Client: The target is a DUF2087 domain-containing protein from Dermacoccaceae, possibly just one domain of it: MTTPLERIVRREPRLATFVHDGRLTRIPRRPAVAAKLYAATAAELTPEVTMSETEINNLLRPIWSDVSTLRRALVDHGHLRRSADGSRYERSDSTGG

The starting design is a 63-residue minibinder: SLSIKEQIQIVMMDIMEIQNEIRDVKRGKVSDRRIARRLIRELRRELRRELRALMRLIKLAEQ

Structure prediction before any mutation:
């Protein structure tokens, strides 16, 4: 079975230089490239599923060790929506459509 | 807002990242040769854009 990161790189080959030994070694510096990482990561999330912070952290941990930074980036880029009370997350479609 | 000098530093760091990526691909980090060739072309295009942006910023800083 393929890992989430393997699927992410297959979906977005531009990210291949940021992966070593099946691990993401750094977040791309350039915003346009980092955005590709965030979009490809978001594609790994199940749509229409509400998740606790712990649940989303568990899904992101195989991708990047600093889970809170990655989670915040997904919210900031419109890929995750945080509930009004702050306890739940769900994938959002920032593309529209 | 960022000063011109701050923008230059950011672009220089972005250029270094692209150069490191090119070096990695040339050293065989990406085993699929078709993907590796495509990445090199894309990275060189990205590098040219950043170098042009850098030269523009340097010129502005000299005014």
């Amino acid at each position: 079975m393929t890992t989430p990161l393997e699927r992410i790189v297959r979906r977005e080959p531009r990210l291949a230089t940021f992966v070593h030994d099946g691990r993401l070694t750094r977040i791309p510096r350039r915003p346009a490239v980092a955005a590709k990482l965030y979009a490809a990561t978001a594609a790994e999330l199940t749509p229409e599923v509400t998740m606790s912070e712990t649940e989303i952290n568990n899904l992101l941990r195989p991708i990047w060790s600093d889970v809170s930074t990655l989670r915040r980036a997904l919210v900031d880029h419109g890929h995750l929506r945080r509930s009004a009370d702050g306890s739940r997350y769900e994938r959002s479609d920032s593309t529209g459509g | 807002s960022l000063s011109i000098k701050e923008q230059i530093q950011i672009v220089m760091m972005d250029i270094m990242e692209i150069q490191n990526e090119i070096r990695d691909v040339k050293r065989g980090k990406v085993s699929d040769r078709r993907i590796a060739r495509r990445l090199i072309r894309e990275l060189r295009r990205e590098l040219r854009r950043e170098l042009r942006a850098l030269m523009r910023l340097i010129k502005l800083a000299e005014q």

What does the site look like?

Consultant: It spans target P13, R14, A16, T17, F18, P31 and V33 in helices, and V19, R26, P28, R29 and R30 in loops. The binder meets those arginines with D14, E17 and E21 on its first helix and E42, E46 and E50 on its second. All structures and outcomes here come from a prediction model, and none is measured.

Client: What does E21->F + E42->V do?

Consultant: Predicted affinity falls sharply. Both binder glutamates form salt bridges with target R14, and E21 also hydrogen-bonds to target T17. Hydrophobic side chains can do neither, which may be why the model cannot place this variant reliably.

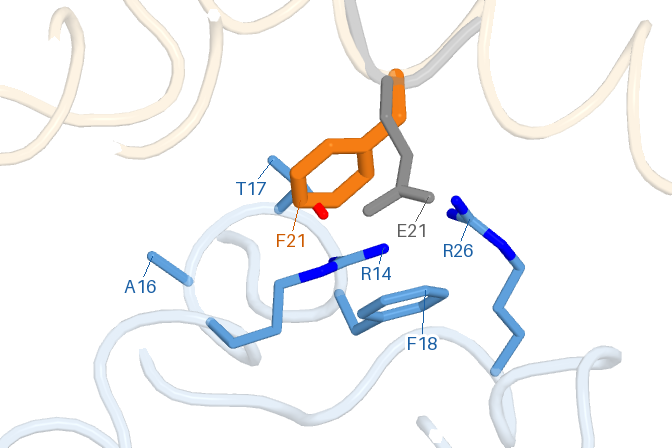
E21->F overlaid on the starting pose near target R14, T17 and F18, with the old side chain gray, the new one orange and target residues blue. The close-ups each come from a single predicted structure, whose polar contacts are dashed; the text counts only contacts that most of the models share.

Client: Suppose those positions stay polar, with E21->R + E42->Q?

Consultant: That variant also badly underperforms in silico, with no dependable pose. Arginine would bring positive charge toward target R14, and glutamine is neutral, so polarity probably cannot stand in for negative charge here.

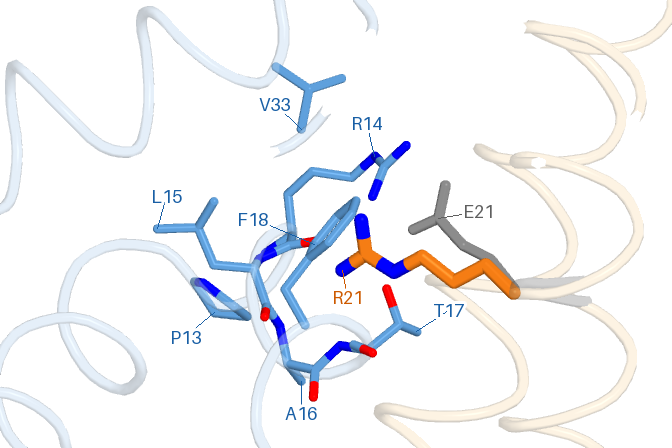
E21->R overlaid on the starting pose near target R14, T17 and F18.

Client: How about K29->F + L39->G?

Consultant: Computed binding is about unchanged, so the starting design stays. In the binder's loop, K29 hydrogen-bonds to the backbone of target T17 and V19, whereas F29 rests against target T17 and H20. On the second helix, glycine gives up L39's packing on target R14. Binder V30 and I35 pick up contacts with target A16 and V9, perhaps offsetting the losses.

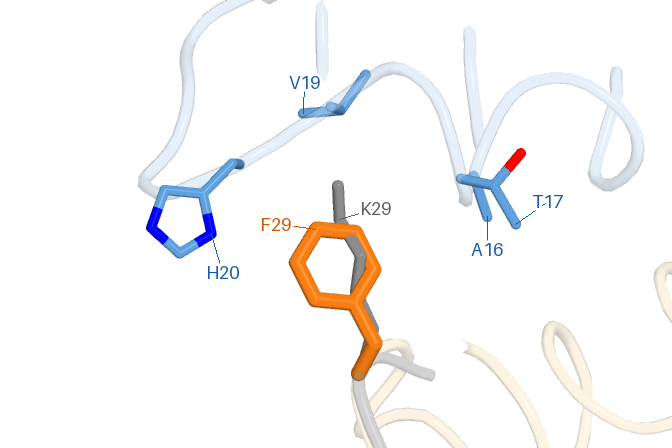
K29->F beside target T17, V19 and H20.

Client: And M13->L + E21->V?

Consultant: It is expected to reduce affinity greatly, and no clear binding arrangement emerges. Binder M13 lies against target R29, and leucine is a fairly mild substitute. I suspect the valine more, since it cannot reproduce E21's polar bonds to target R14 and T17.

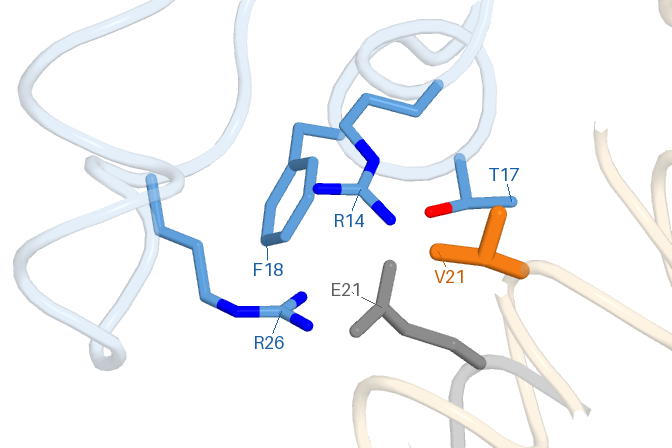
E21->V with target R14, T17 and F18.

Client: What happens with E17->Q + D24->R?

Consultant: The variant is far less likely to bind, by the model, which leaves its position uncertain. On the first helix, E17 pairs with target R26, hydrogen-bonds to the R29 backbone and packs against F18 and R29. Binder D24 only grazes target T17. Glutamine keeps E17's shape, but together the mutations remove negative charge and add positive charge, plausibly a poor match for this basic site.

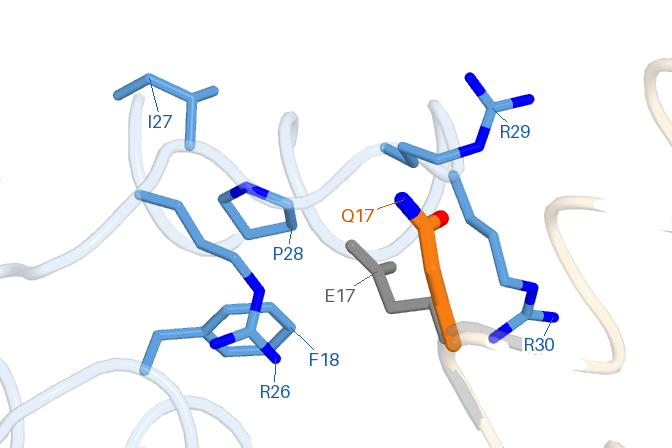
E17->Q overlaid on the starting pose near target F18, R26 and R29.

Client: What about I10->V + E17->L?

Consultant: Computed binding goes down steeply. Binder I10's backbone hydrogen bond to target R29 disappears, and V10 hardly reaches that residue. L17 merely brushes target R26 and R29, suggesting that a hydrophobic side chain cannot hold them as glutamate does.

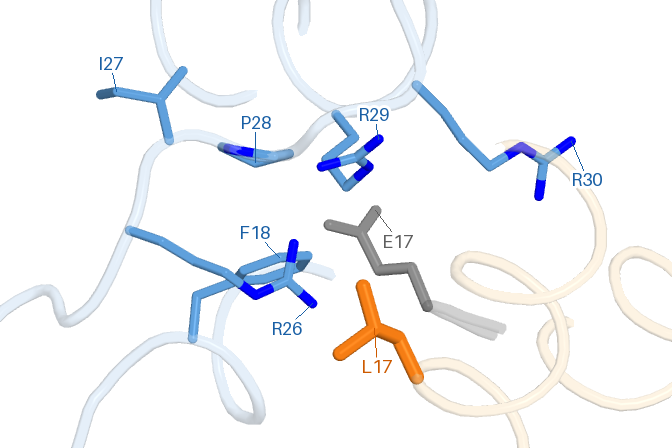
E17->L with target F18, R26 and R29.

Client: On the second helix, how does L43->I + E46->R fare?

Consultant: Predicted affinity drops a long way, and the model finds no convincing complex. Binder L43 has only marginal contact with target R14, but E46 forms salt bridges with target R14 and R30. An arginine there would probably be repelled, although the isoleucine could contribute too.

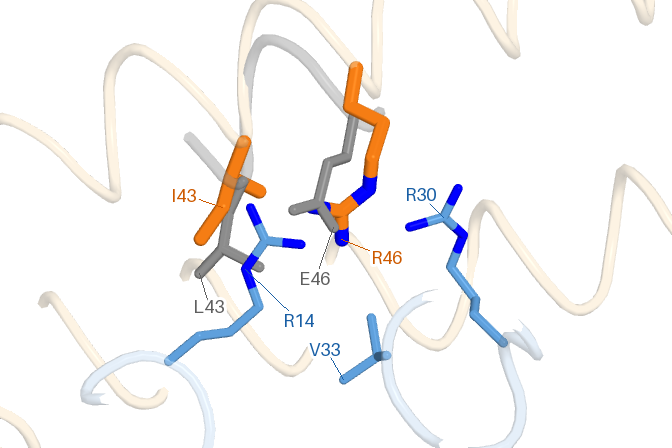
E46->R + L43->I near target R14 and R30.

Client: What do aromatic rings do, as in E17->F + L39->F?

Consultant: This pair is expected to reduce affinity severely, leaving no reliable pose. Rings can stack on arginine, but F17 cannot supply the salt bridge to target R26. F39 also adds bulk where leucine meets target R14, and the two effects cannot be separated.

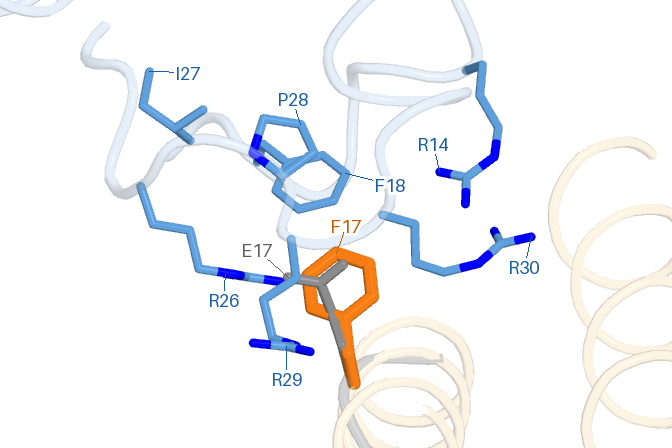
E17->F overlaid on the starting pose near target F18, R26 and R29.

Client: And E17->Y + D24->T?

Consultant: It underperforms in silico by a wide margin. Y17 does lie against target R26 and R29, T24 meets target T17, and binder I35 and L39 settle on target P13. Yet E17's salt bridge and its hydrogen bond to the target backbone are gone, and the new packing apparently cannot make up for them.

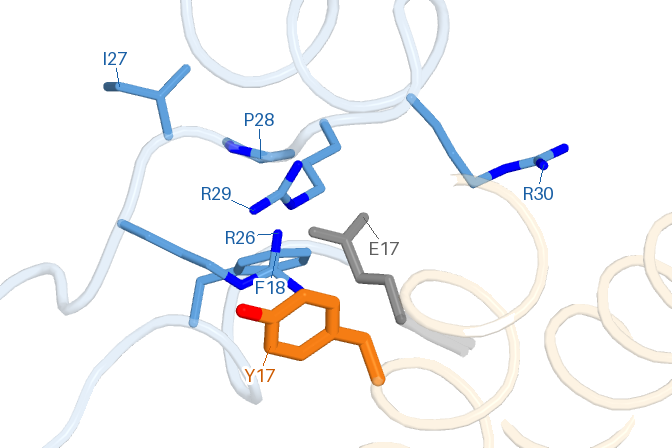
E17->Y with target F18, R26 and R29.

Client: What comes of I18->Y + E42->S?

Consultant: Computed binding goes down heavily. Y18 keeps isoleucine's packing against target R30 and adds a hydrogen bond to it. However, the short S42 loses the salt bridge to target R14, and binder E17 slips off target F18 and the R29 backbone. Those losses seem to outweigh the gain.

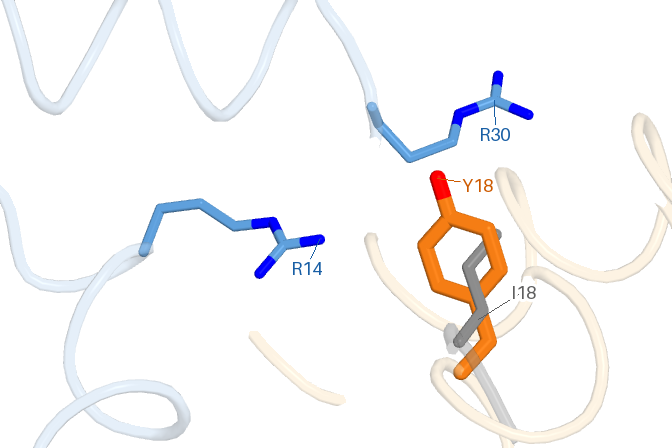
I18->Y beside target R14 and R30.

Client: How does E17->Y + L39->S compare?

Consultant: It is much less likely to bind, by the model, and its placement is unresolved. Serine probably loses L39's packing on target R14, but glycine there was tolerated alongside K29->F. That points toward the loss of binder E17 as the larger problem.

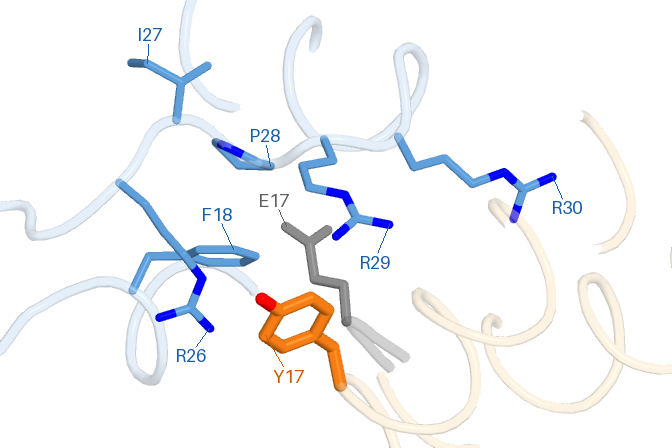
E17->Y near target F18, R26 and R29.

Client: What about M13->F + E21->P?

Consultant: Predicted affinity plunges, with no trustworthy pose. Phenylalanine enlarges the side chain facing target R29. Proline removes E21's bonds to target R14 and T17 and, lacking a backbone NH, may also distort the first helix.

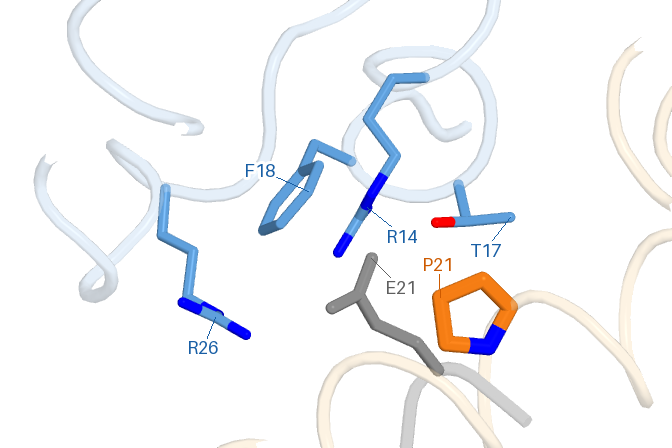
E21->P with target R14, T17 and F18.

Client: And V25->F + L43->T?

Consultant: Predicted affinity rises, making this the best design so far, and both mutations carry forward. Binder V25 and L43 scarcely reach target T17 and R14, respectively. Now the larger F25 packs against both, and T43's hydroxyl can account for a new hydrogen bond to R14. Binder E17 also gains a salt bridge and a backbone hydrogen bond with target R30, though E21 loses its hydrogen bond to target T17. The benefit plausibly comes from filling loose spots while keeping the acids, but neither mutation can claim it alone.

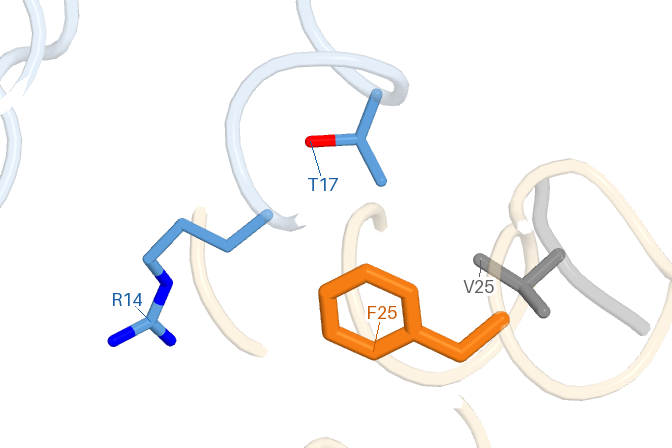
V25->F beside target R14 and T17.

Client: Building on that, what does D14->E + E17->V do?

Consultant: Computed binding goes down sharply against the best design so far. The longer E14 trades aspartate's salt bridge with target R29 for one with R30. V17 only skims target R26 and R30, giving up E17's salt bridges and its bonds to the target backbone, which is probably the greater cost.

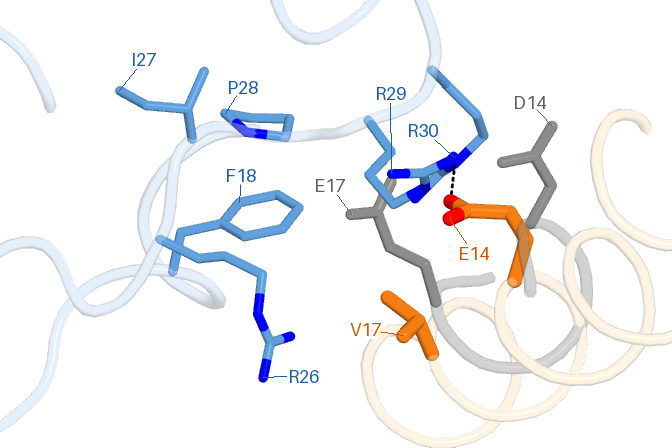
E17->V + D14->E near target R26, R29 and R30.

Client: How about I10->M + E21->I?

Consultant: The variant strongly underperforms in silico, and the model cannot settle on a complex. Binder I10 touches target R29 through its backbone, which methionine could in principle preserve. E21 now pairs with target R14 and R30, and isoleucine cannot do that, making it the likelier cause.

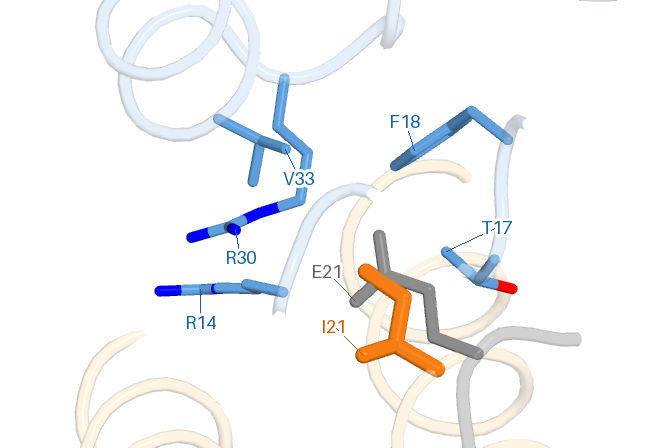
E21->I with target R14, F18 and R30.

Client: What if the acid is shortened, in E17->D + K29->Q?

Consultant: Predicted affinity falls, though not drastically. Q29 keeps the lysine's current hydrogen bonds to the backbone of target A16 and V19. D17 forms a salt bridge with target R29, but loses glutamate's links to R26, R30 and the loop backbone, along with its packing on F18 and P28. I infer that length matters here as well as charge.

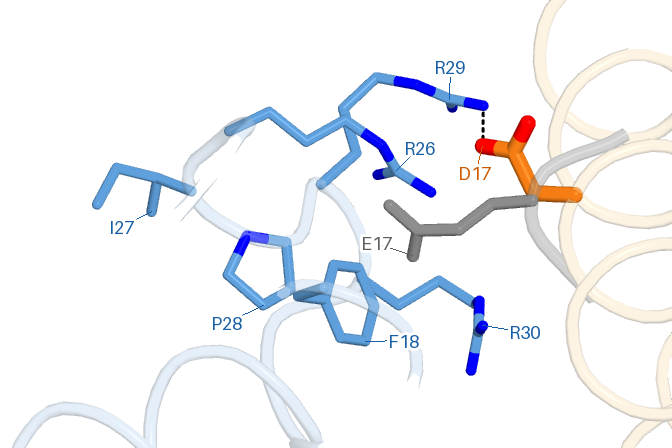
E17->D with target R26, R29 and R30.

Client: And I18->D + E21->W?

Consultant: That is expected to reduce affinity substantially, and no credible pose appears. Aspartate replaces I18's hydrophobic contact with target R30, while tryptophan puts a bulky neutral ring where E21 meets target R14 and R30. An acid nearby apparently does not compensate.

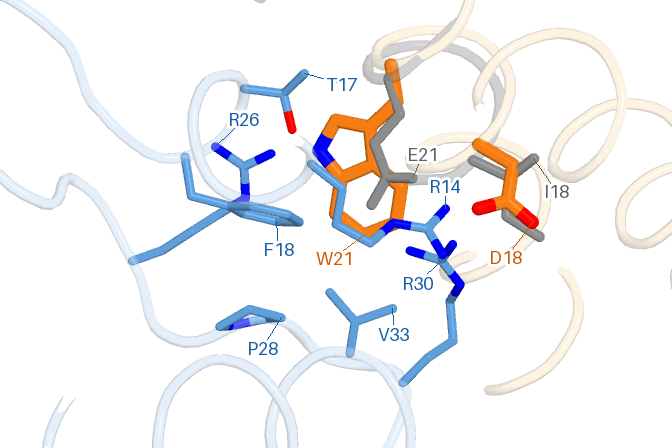
E21->W + I18->D overlaid on the earlier design's pose near target R14, F18 and R30.

Client: What happens with L39->D + E46->D?

Consultant: It is far less likely to bind, by the model, with no well-defined arrangement. Binder L39 now packs on target P13 and R14, a role that suits aspartate poorly. D46 may be too short for E46's salt bridge to target R30, and aspartates also tend to weaken helices. Extra negative charge seems insufficient by itself.

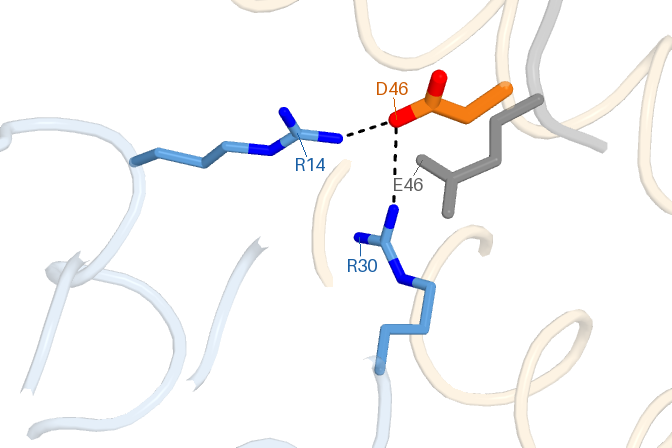
E46->D near target R14 and R30.

Client: How does M13->G + D14->Y fare?

Consultant: It outperforms the best design so far in silico and takes its place. Y14 gives up aspartate's salt bridge with target R29 but spreads across target R29, R30 and P31, surfaces well suited to an aromatic ring. G13 retains little of methionine's contact with R29, and binder E17 loses its salt bridge to target R26. The broader packing may outweigh those losses, with glycine perhaps making room, but the mutations' separate effects are unknown.

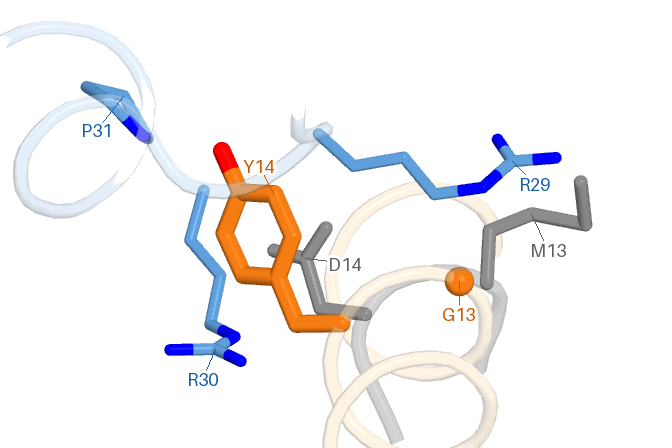
D14->Y + M13->G beside target R29, R30 and P31.

Client: Which design comes out best overall?

Consultant: The one carrying M13->G + D14->Y + V25->F + L43->T. Its predicted affinity is far above the starting design's, and the model is confident in its interface.

Its sequence is: SLSIKEQIQIVMGYIMEIQNEIRDFKRGKVSDRRIARRLIRETRRELRRELRALMRLIKLAEQ

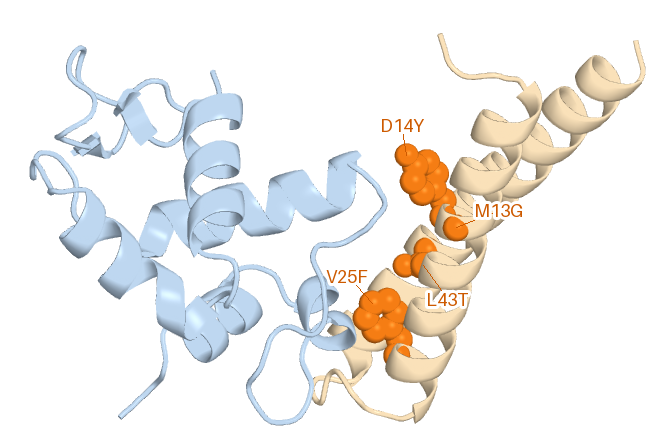
The whole final complex, with the target pale blue, the binder pale orange and side chains that differ from the start as orange spheres.

Client: So what does this target want from a binder?

Consultant: The predictions favor well-placed glutamates surrounded by close packing. Binder E17 pairs with target R30 and hydrogen-bonds to the R29 and R30 backbone. E21 pairs with R30 while resting on target T17 and F18, and E46 bridges target R14 and R30. Every variant replacing one of these lowers computed binding, though always with a second mutation present. The same holds for E42, despite its lack of a steady contact in the final complex.

Around them, the model favors aromatic rings at binder positions 14 and 25, covering target R29 to P31 and target R14 and T17, respectively. These come paired with glycine at 13 and a small hydrogen-bonding threonine at 43. Hydrophobic I18, V30, I35 and L39 pack against target R30, P13 and R14, while binder position 29 appears more forgiving.

The predictions argue against making the key glutamates neutral, positive or shorter, and against proline within the first helix. Added bulk looks most useful where it extends packing and leaves those glutamates in place.